The target is a MoaD/ThiS family protein from the Asgard group.

Target sequence: MKVTFSFKGSIFGQKEDLEFNFKEQTTVLEAFRLLIQEIPSLKPLIFEGENSLRSDILVMVNQTDVIAMGLLDSPLKEGQEITVLPLAHGGG

Starting nanobody binder, numbered sequentially along the chain: QVQLQESGGGLVQAGGSLRLSCAASGRTSRLKTMGWFRQAPGKEREFVATIGRSLLSRYYTDSVKGRFTISRDNAKNTVYLQMNSLKPDDTAVYYCAAGKTYIVETPKEDDYSYWGQGTQVTVSS

All structures and binding effects described here are computed estimates that experiments would need to confirm.

## Design 1: position 102

The first replacement is Y to N at position 102, in the binder's CDR3 loop. Y102 rests against the target's L18, F20, E38 and I39, and its backbone hydrogen-bonds to that of E19 and N21.

It seems from the prediction that this variant binds less strongly than the running best, which is still the starting design. No reliable bound structure emerges. Small, polar asparagine probably cannot cover the largely hydrophobic patch that the aromatic ring occupies.

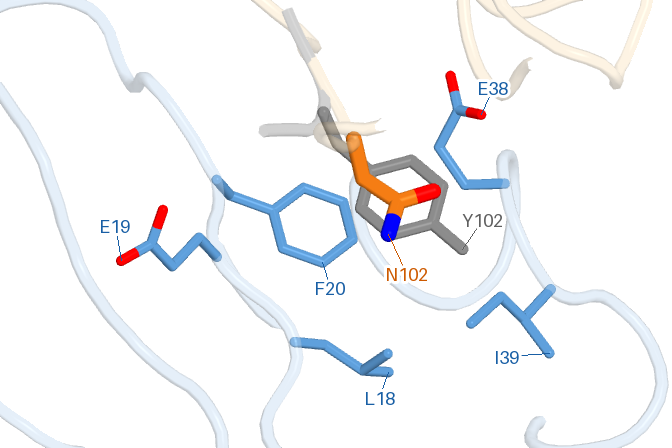
Y to N at position 102 near target L18, F20, E38 and I39, with the old side chain gray, the new one orange and target residues blue. In every panel, a dashed line is a polar contact in that particular model; the text follows the consensus of the predictions, so the two can differ.

## Design 2: positions 32 and 104

The binder takes K to W at position 32, in CDR1, and V to N at position 104, in CDR3. K32 forms a salt bridge with target E16. V104 touches target F22 and L34 and pairs backbones with N21.

The predicted outcome for binding is a decline, and the binder's placement becomes uncertain. Losing the positive charge or putting a polar group against hydrophobic residues could each be responsible. Neither replacement is kept.

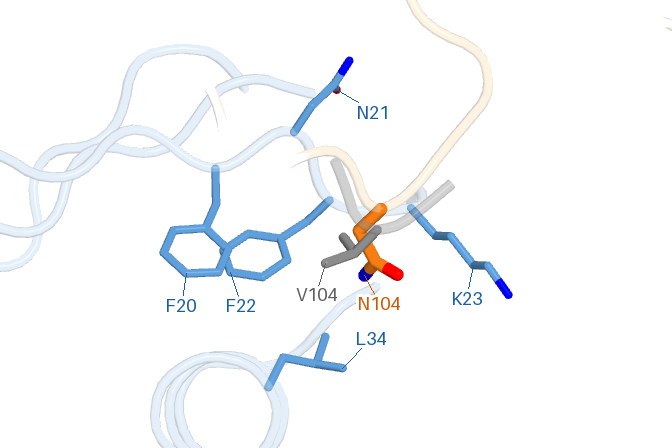
V to N at position 104, with target F20, N21, F22, K23 and L34.

## Design 3: positions 102 and 103

This design combines Y to R at position 102 with I to F at position 103. Y102 covers the target patch around F20, while I103 only grazes target N21.

Think of this pair as a predicted downgrade to binding. The modelled complex is too uncertain to read contacts from. Charged, flexible arginine may be a poor substitute for the ring, though the phenylalanine could also contribute.

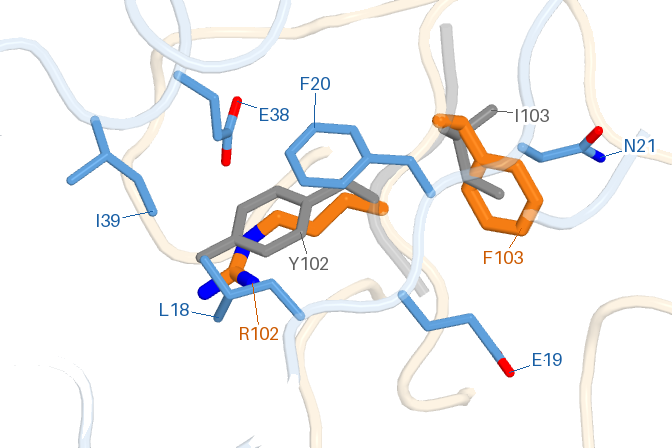
Y to R at position 102 and I to F at position 103, with target L18, E19, F20, N21, E38 and I39.

## Design 4: position 111

Next comes D to F at position 111, in CDR3. D111 forms a salt bridge with target K2, and lies against and hydrogen-bonds to target N21.

Bearing this replacement, the binder is expected to bind less strongly. It finds no dependable position on the target. Phenylalanine can make neither polar interaction, and its bulk may fit badly here, so D111 stays.

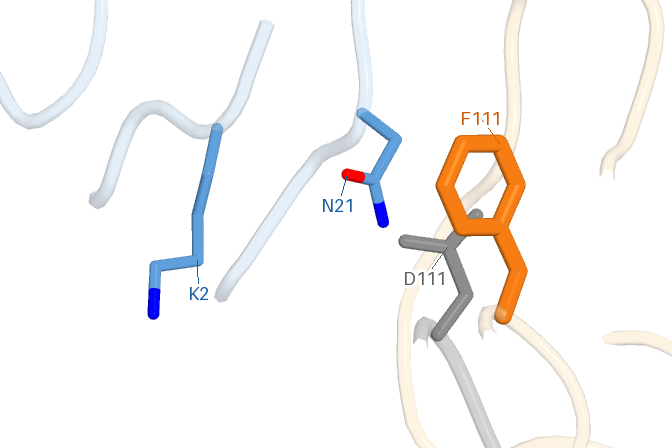
D to F at position 111, with target K2 and N21.

## Design 5: positions 52 and 106

The replacements are G to S at position 52, in CDR2, and T to P at position 106, in CDR3. Neither original residue has a lasting contact with the target.

Predicted affinity improves, and this design becomes the running best. S52 just brushes target E38, and P106 makes no stable contact. Elsewhere, binder T101 gains contact with target K2, while binder E105 meets N21 and hydrogen-bonds to the backbone of M1. Both replacements restrict backbone freedom and may help shape the loops, but their effects cannot be separated.

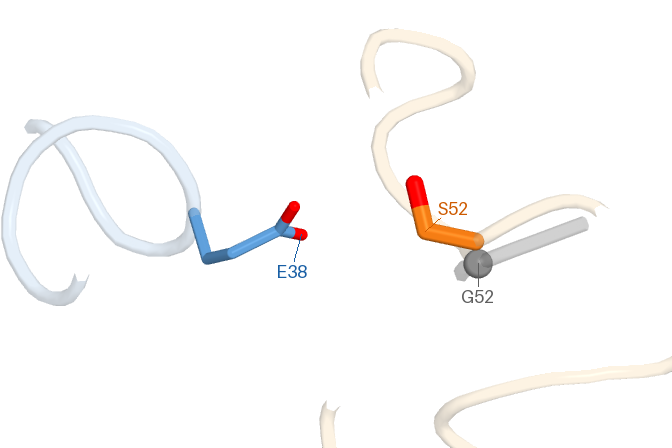
G to S at position 52, with target E38.

## Design 6: position 54

Here the replacement is S to V at position 54, in CDR2. S54 sits against target E38 and hydrogen-bonds to it.

Set against the running best, this design is predicted to underperform by a wide margin. No trustworthy binding arrangement is found. Valine lacks the hydroxyl and adds branched bulk, which probably leaves the target's carboxylate crowded and short of a partner.

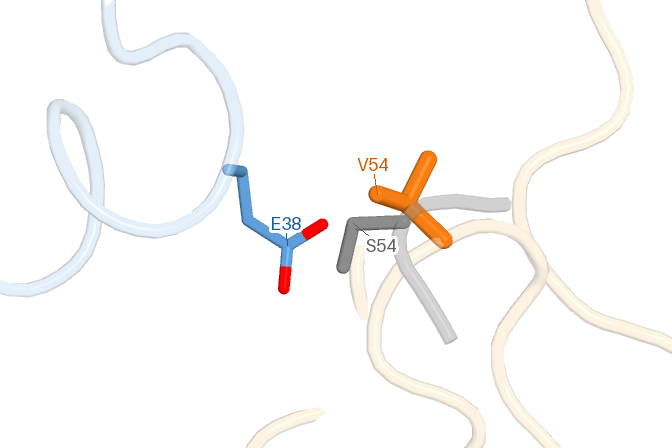
S to V at position 54, with target E38.

## Design 7: positions 56 and 103

This design pairs L to F at position 56, in CDR2, with I to P at position 103. L56 lightly touches target Q37, as I103 does target N21.

The variant seems, by computation, to bind less strongly than the running best. F56 reaches target P40, P103 skims E38, and binder V104 gains contact with N21. However, binder R30 loses its salt bridge to target E16, and the recent T101 contact with K2 and E105 bond to M1 disappear. Such scattered losses suggest that the loops shift, through either replacement or both.

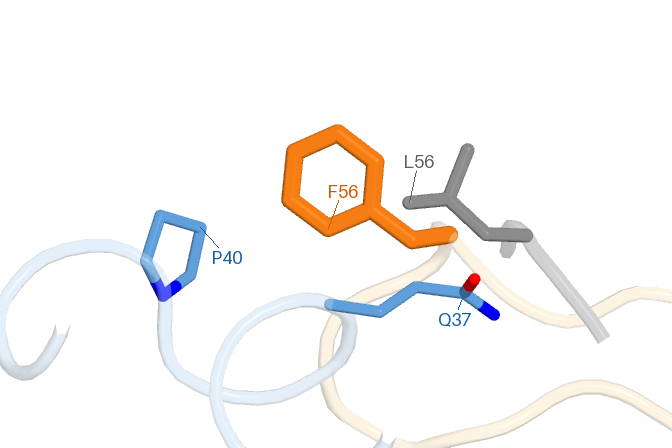
L to F at position 56, with target Q37 and P40.

## Design 8: positions 100 and 102

Two changes are made in CDR3: K to R at position 100 and Y to N at position 102. K100 has only glancing contact with target E19, while Y102 still lies across L18, F20, E38 and I39.

The computed outcome is a steep decline in binding, with no convincing model of the complex. Asparagine at 102 was already unfavorable alone, and the conservative change at 100 does not rescue it.

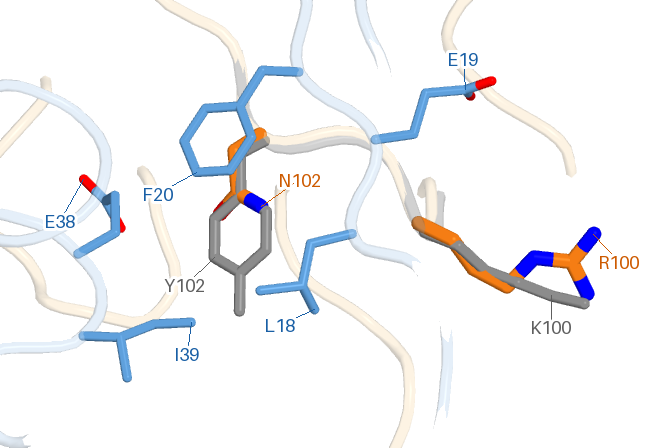
Y to N at position 102 and K to R at position 100, with target L18, E19, F20, E38 and I39.

## Design 9: positions 101 and 102

The binder now takes T to V at position 101 and Y to H at position 102. T101 hydrogen-bonds to target E19 and touches K2, E19, F20 and N21, next to the patch under Y102.

Think of these replacements as a large downgrade to predicted binding. The model cannot place the binder with confidence. Valine keeps threonine's shape without its hydroxyl, and histidine offers a smaller, more polar ring than tyrosine. Either loss could matter.

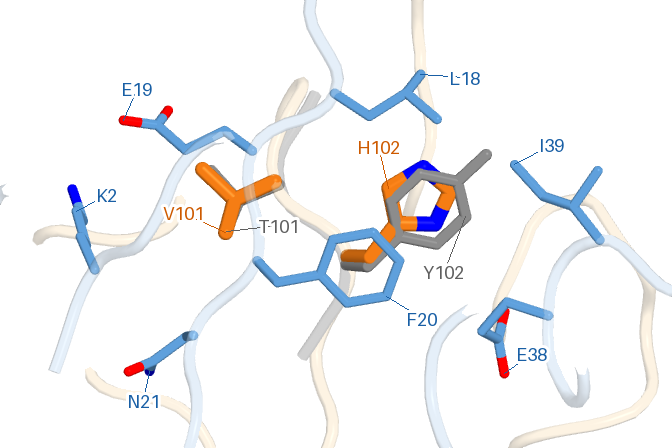
T to V at position 101 and Y to H at position 102, with target K2, L18, E19, F20, N21, E38 and I39.

## Design 10: position 104

The replacement is V to M at position 104. V104 contacts target F22 and L34, and its backbone bonds to that of N21.

With methionine here, the binder is predicted to bind more strongly and becomes the running best. M104 preserves those interactions and extends to target F20 and E38. A longer, flexible, nonpolar side chain likely fills the space between the target's strand and helix more completely.

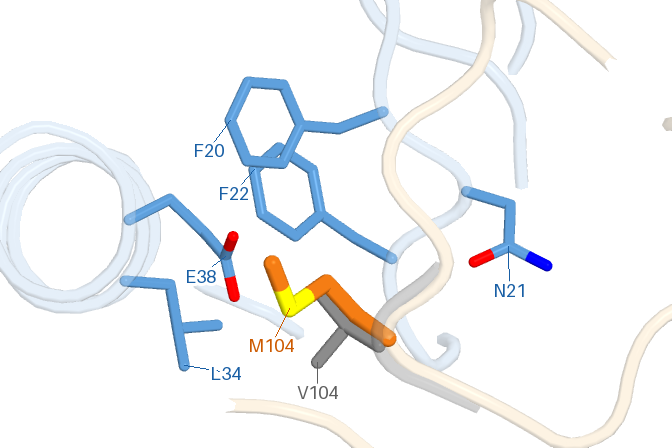
V to M at position 104, with target F20, N21, F22, L34 and E38.

## Design 11: positions 56, 99 and 113

This design carries L to V at position 56 and, in CDR3, G to T at position 99 and S to D at position 113. In the running best, L56 leans on target Q37, and the other two have no consistent target contact.

Computed affinity rises over the running best, so all three are carried forward. V56 still meets Q37, while T99 and D113 remain off the interface. Binder S52 gains a hydrogen bond to target E38, but binder Y102 loses contact with L18, and T101 and D111 lose theirs with K2. These mixed changes do not clearly explain the gain.

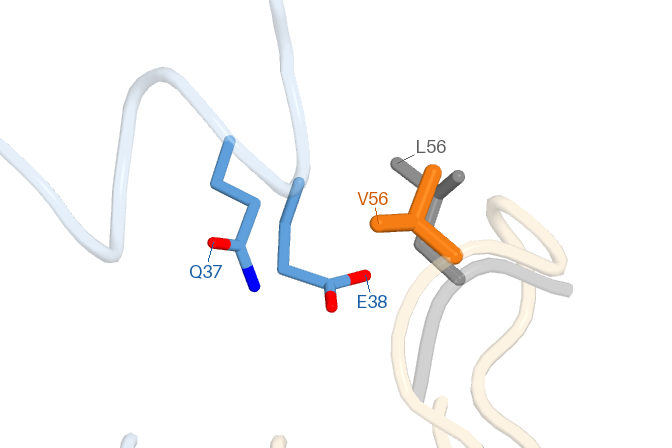
L to V at position 56, with target Q37 and E38.

## Design 12: positions 32 and 112

The replacements are K to R at position 32 and Y to L at position 112, in CDR3. By this stage K32 no longer holds target E16 steadily, and Y112 has no regular target contact.

This design is predicted to outperform the running best by a wide margin, and takes its place. R32 restores the salt bridge to E16, and binder Y102 regains target L18 and I39. Arginine's reach and broad charged group plausibly suit the glutamate. L112 makes no lasting contact but may act indirectly, so the credit belongs to the pair.

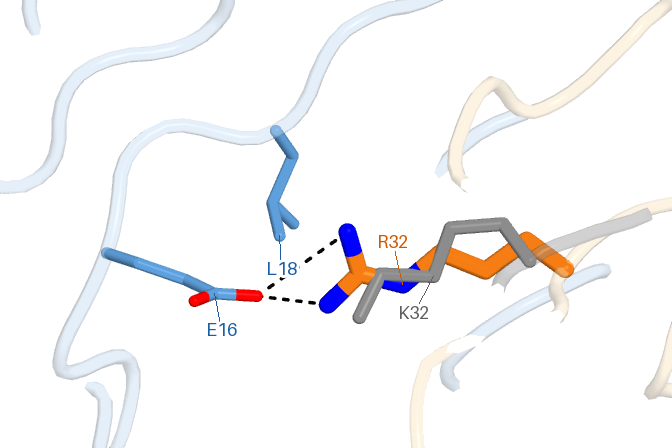
K to R at position 32, with target E16 and L18.

## Design 13: position 104

Next is M to R at position 104. M104 nestles among target F20, F22, L34 and E38 and pairs backbones with N21.

In the model, this variant seems to bind less strongly than the running best. R104 keeps the hydrophobic contacts and backbone pairing, and adds a hydrogen bond to target Q37 and a salt bridge to E38. Yet binder V56 and S57 lose Q37, and Y102 loses L18. Arginine may compete with CDR2 for the helix and pay a cost for partly burying its charge.

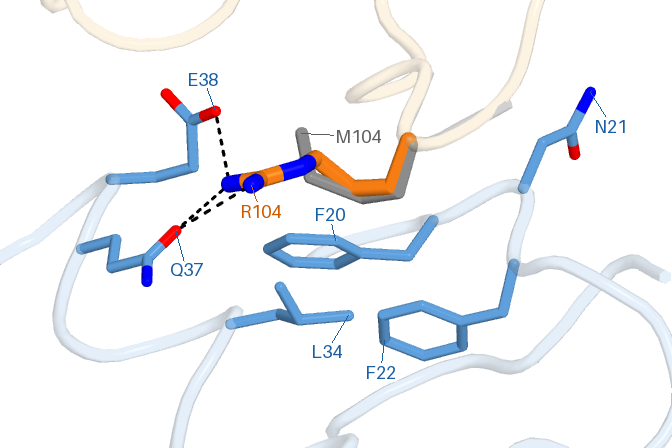
M to R at position 104, with target F20, N21, F22, L34, Q37 and E38.

## Design 14: position 30

One change is made in CDR1: R to S at position 30. R30 lies against target E16 and forms a salt bridge with it.

The predicted outcome is essentially no change in binding, and the running best keeps R30. S30 makes only faint contact with E16. The lost salt bridge may be dispensable because binder R32 engages the same glutamate.

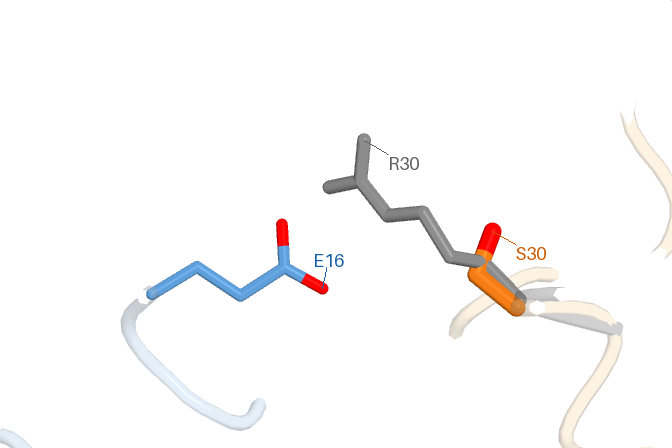
R to S at position 30, with target E16.

## Design 15: positions 53 and 57

In CDR2, the binder takes R to G at position 53 and S to I at position 57. R53 scarcely touches target E38, whereas S57 hydrogen-bonds to both Q37 and E38.

Think of this combination as a downgrade to expected binding. G53 remains marginal, and I57 rests on Q37 and E38 without hydrogen bonds. Nonpolar contact may be a poor trade on this polar surface, although glycine also removes a positive charge and could loosen the loop.

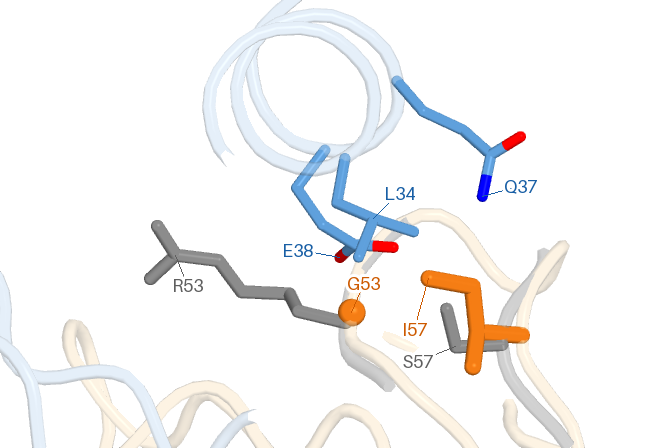
S to I at position 57 and R to G at position 53, with target L34, Q37 and E38.

## Design 16: positions 54 and 57

The replacements are S to N at position 54 and S to Y at position 57. S54 touches target E38 and hydrogen-bonds to it through both backbone and side chain, while S57 bonds to Q37 and E38.

Bearing these replacements, the binder is predicted to bind far less strongly. N54 still bonds to E38 but loses the backbone bond. Y57 bonds to Q37 and lies on L34 and E38. Binder S52 also loses its bond to E38, V56 leaves Q37, and Y102 leaves I39. The larger side chains probably disrupt the close fit of CDR2 against the helix.

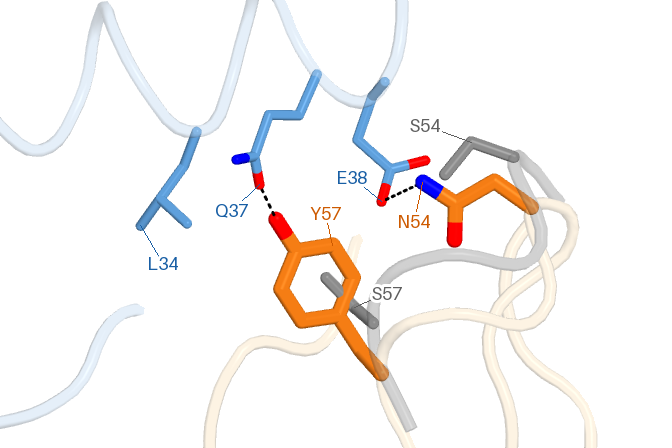
S to N at position 54 and S to Y at position 57, with target L34, Q37 and E38.

## What the predictions favor

Design 12 is the best overall, with a confidently modelled interface and far better predicted binding than the start. It carries the new residues R32, S52, V56, T99, M104, P106, L112 and D113.

Final sequence: QVQLQESGGGLVQAGGSLRLSCAASGRTSRLRTMGWFRQAPGKEREFVATISRSLVSRYYTDSVKGRFTISRDNAKNTVYLQMNSLKPDDTAVYYCAATKTYIMEPPKEDDLDYWGQGTQVTVSS

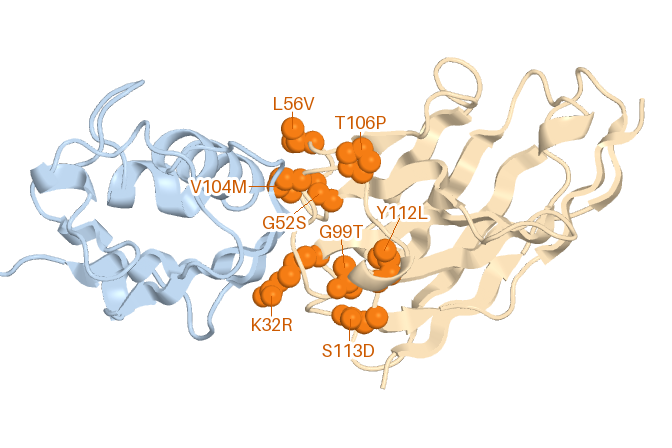
The whole final complex, with the target pale blue, the binder pale orange and the side chains that differ from the start as orange spheres.

The predictions favor a CDR3 that pairs its backbone with target E19 and N21 while covering the neighboring hydrophobic surface. That means tyrosine at binder position 102, over L18, F20 and I39, and a long, nonpolar side chain such as methionine at 104, against F20, F22 and L34. Polar T101 and D111 supply hydrogen bonds to target E19 and N21.

At target Q37 and E38, the models favor small hydrogen-bond donors, namely the binder's serines at 52, 54 and 57. Target E16 appears to want a positive partner, supplied by arginine at 32, with R30 then optional.

The changes to avoid, on these predictions, are smaller or charged substitutes for Y102, polar or charged residues at 104, phenylalanine at 111, and bulkier or nonpolar side chains at 54 and 57. A new contact is worth little if it displaces those already holding the target.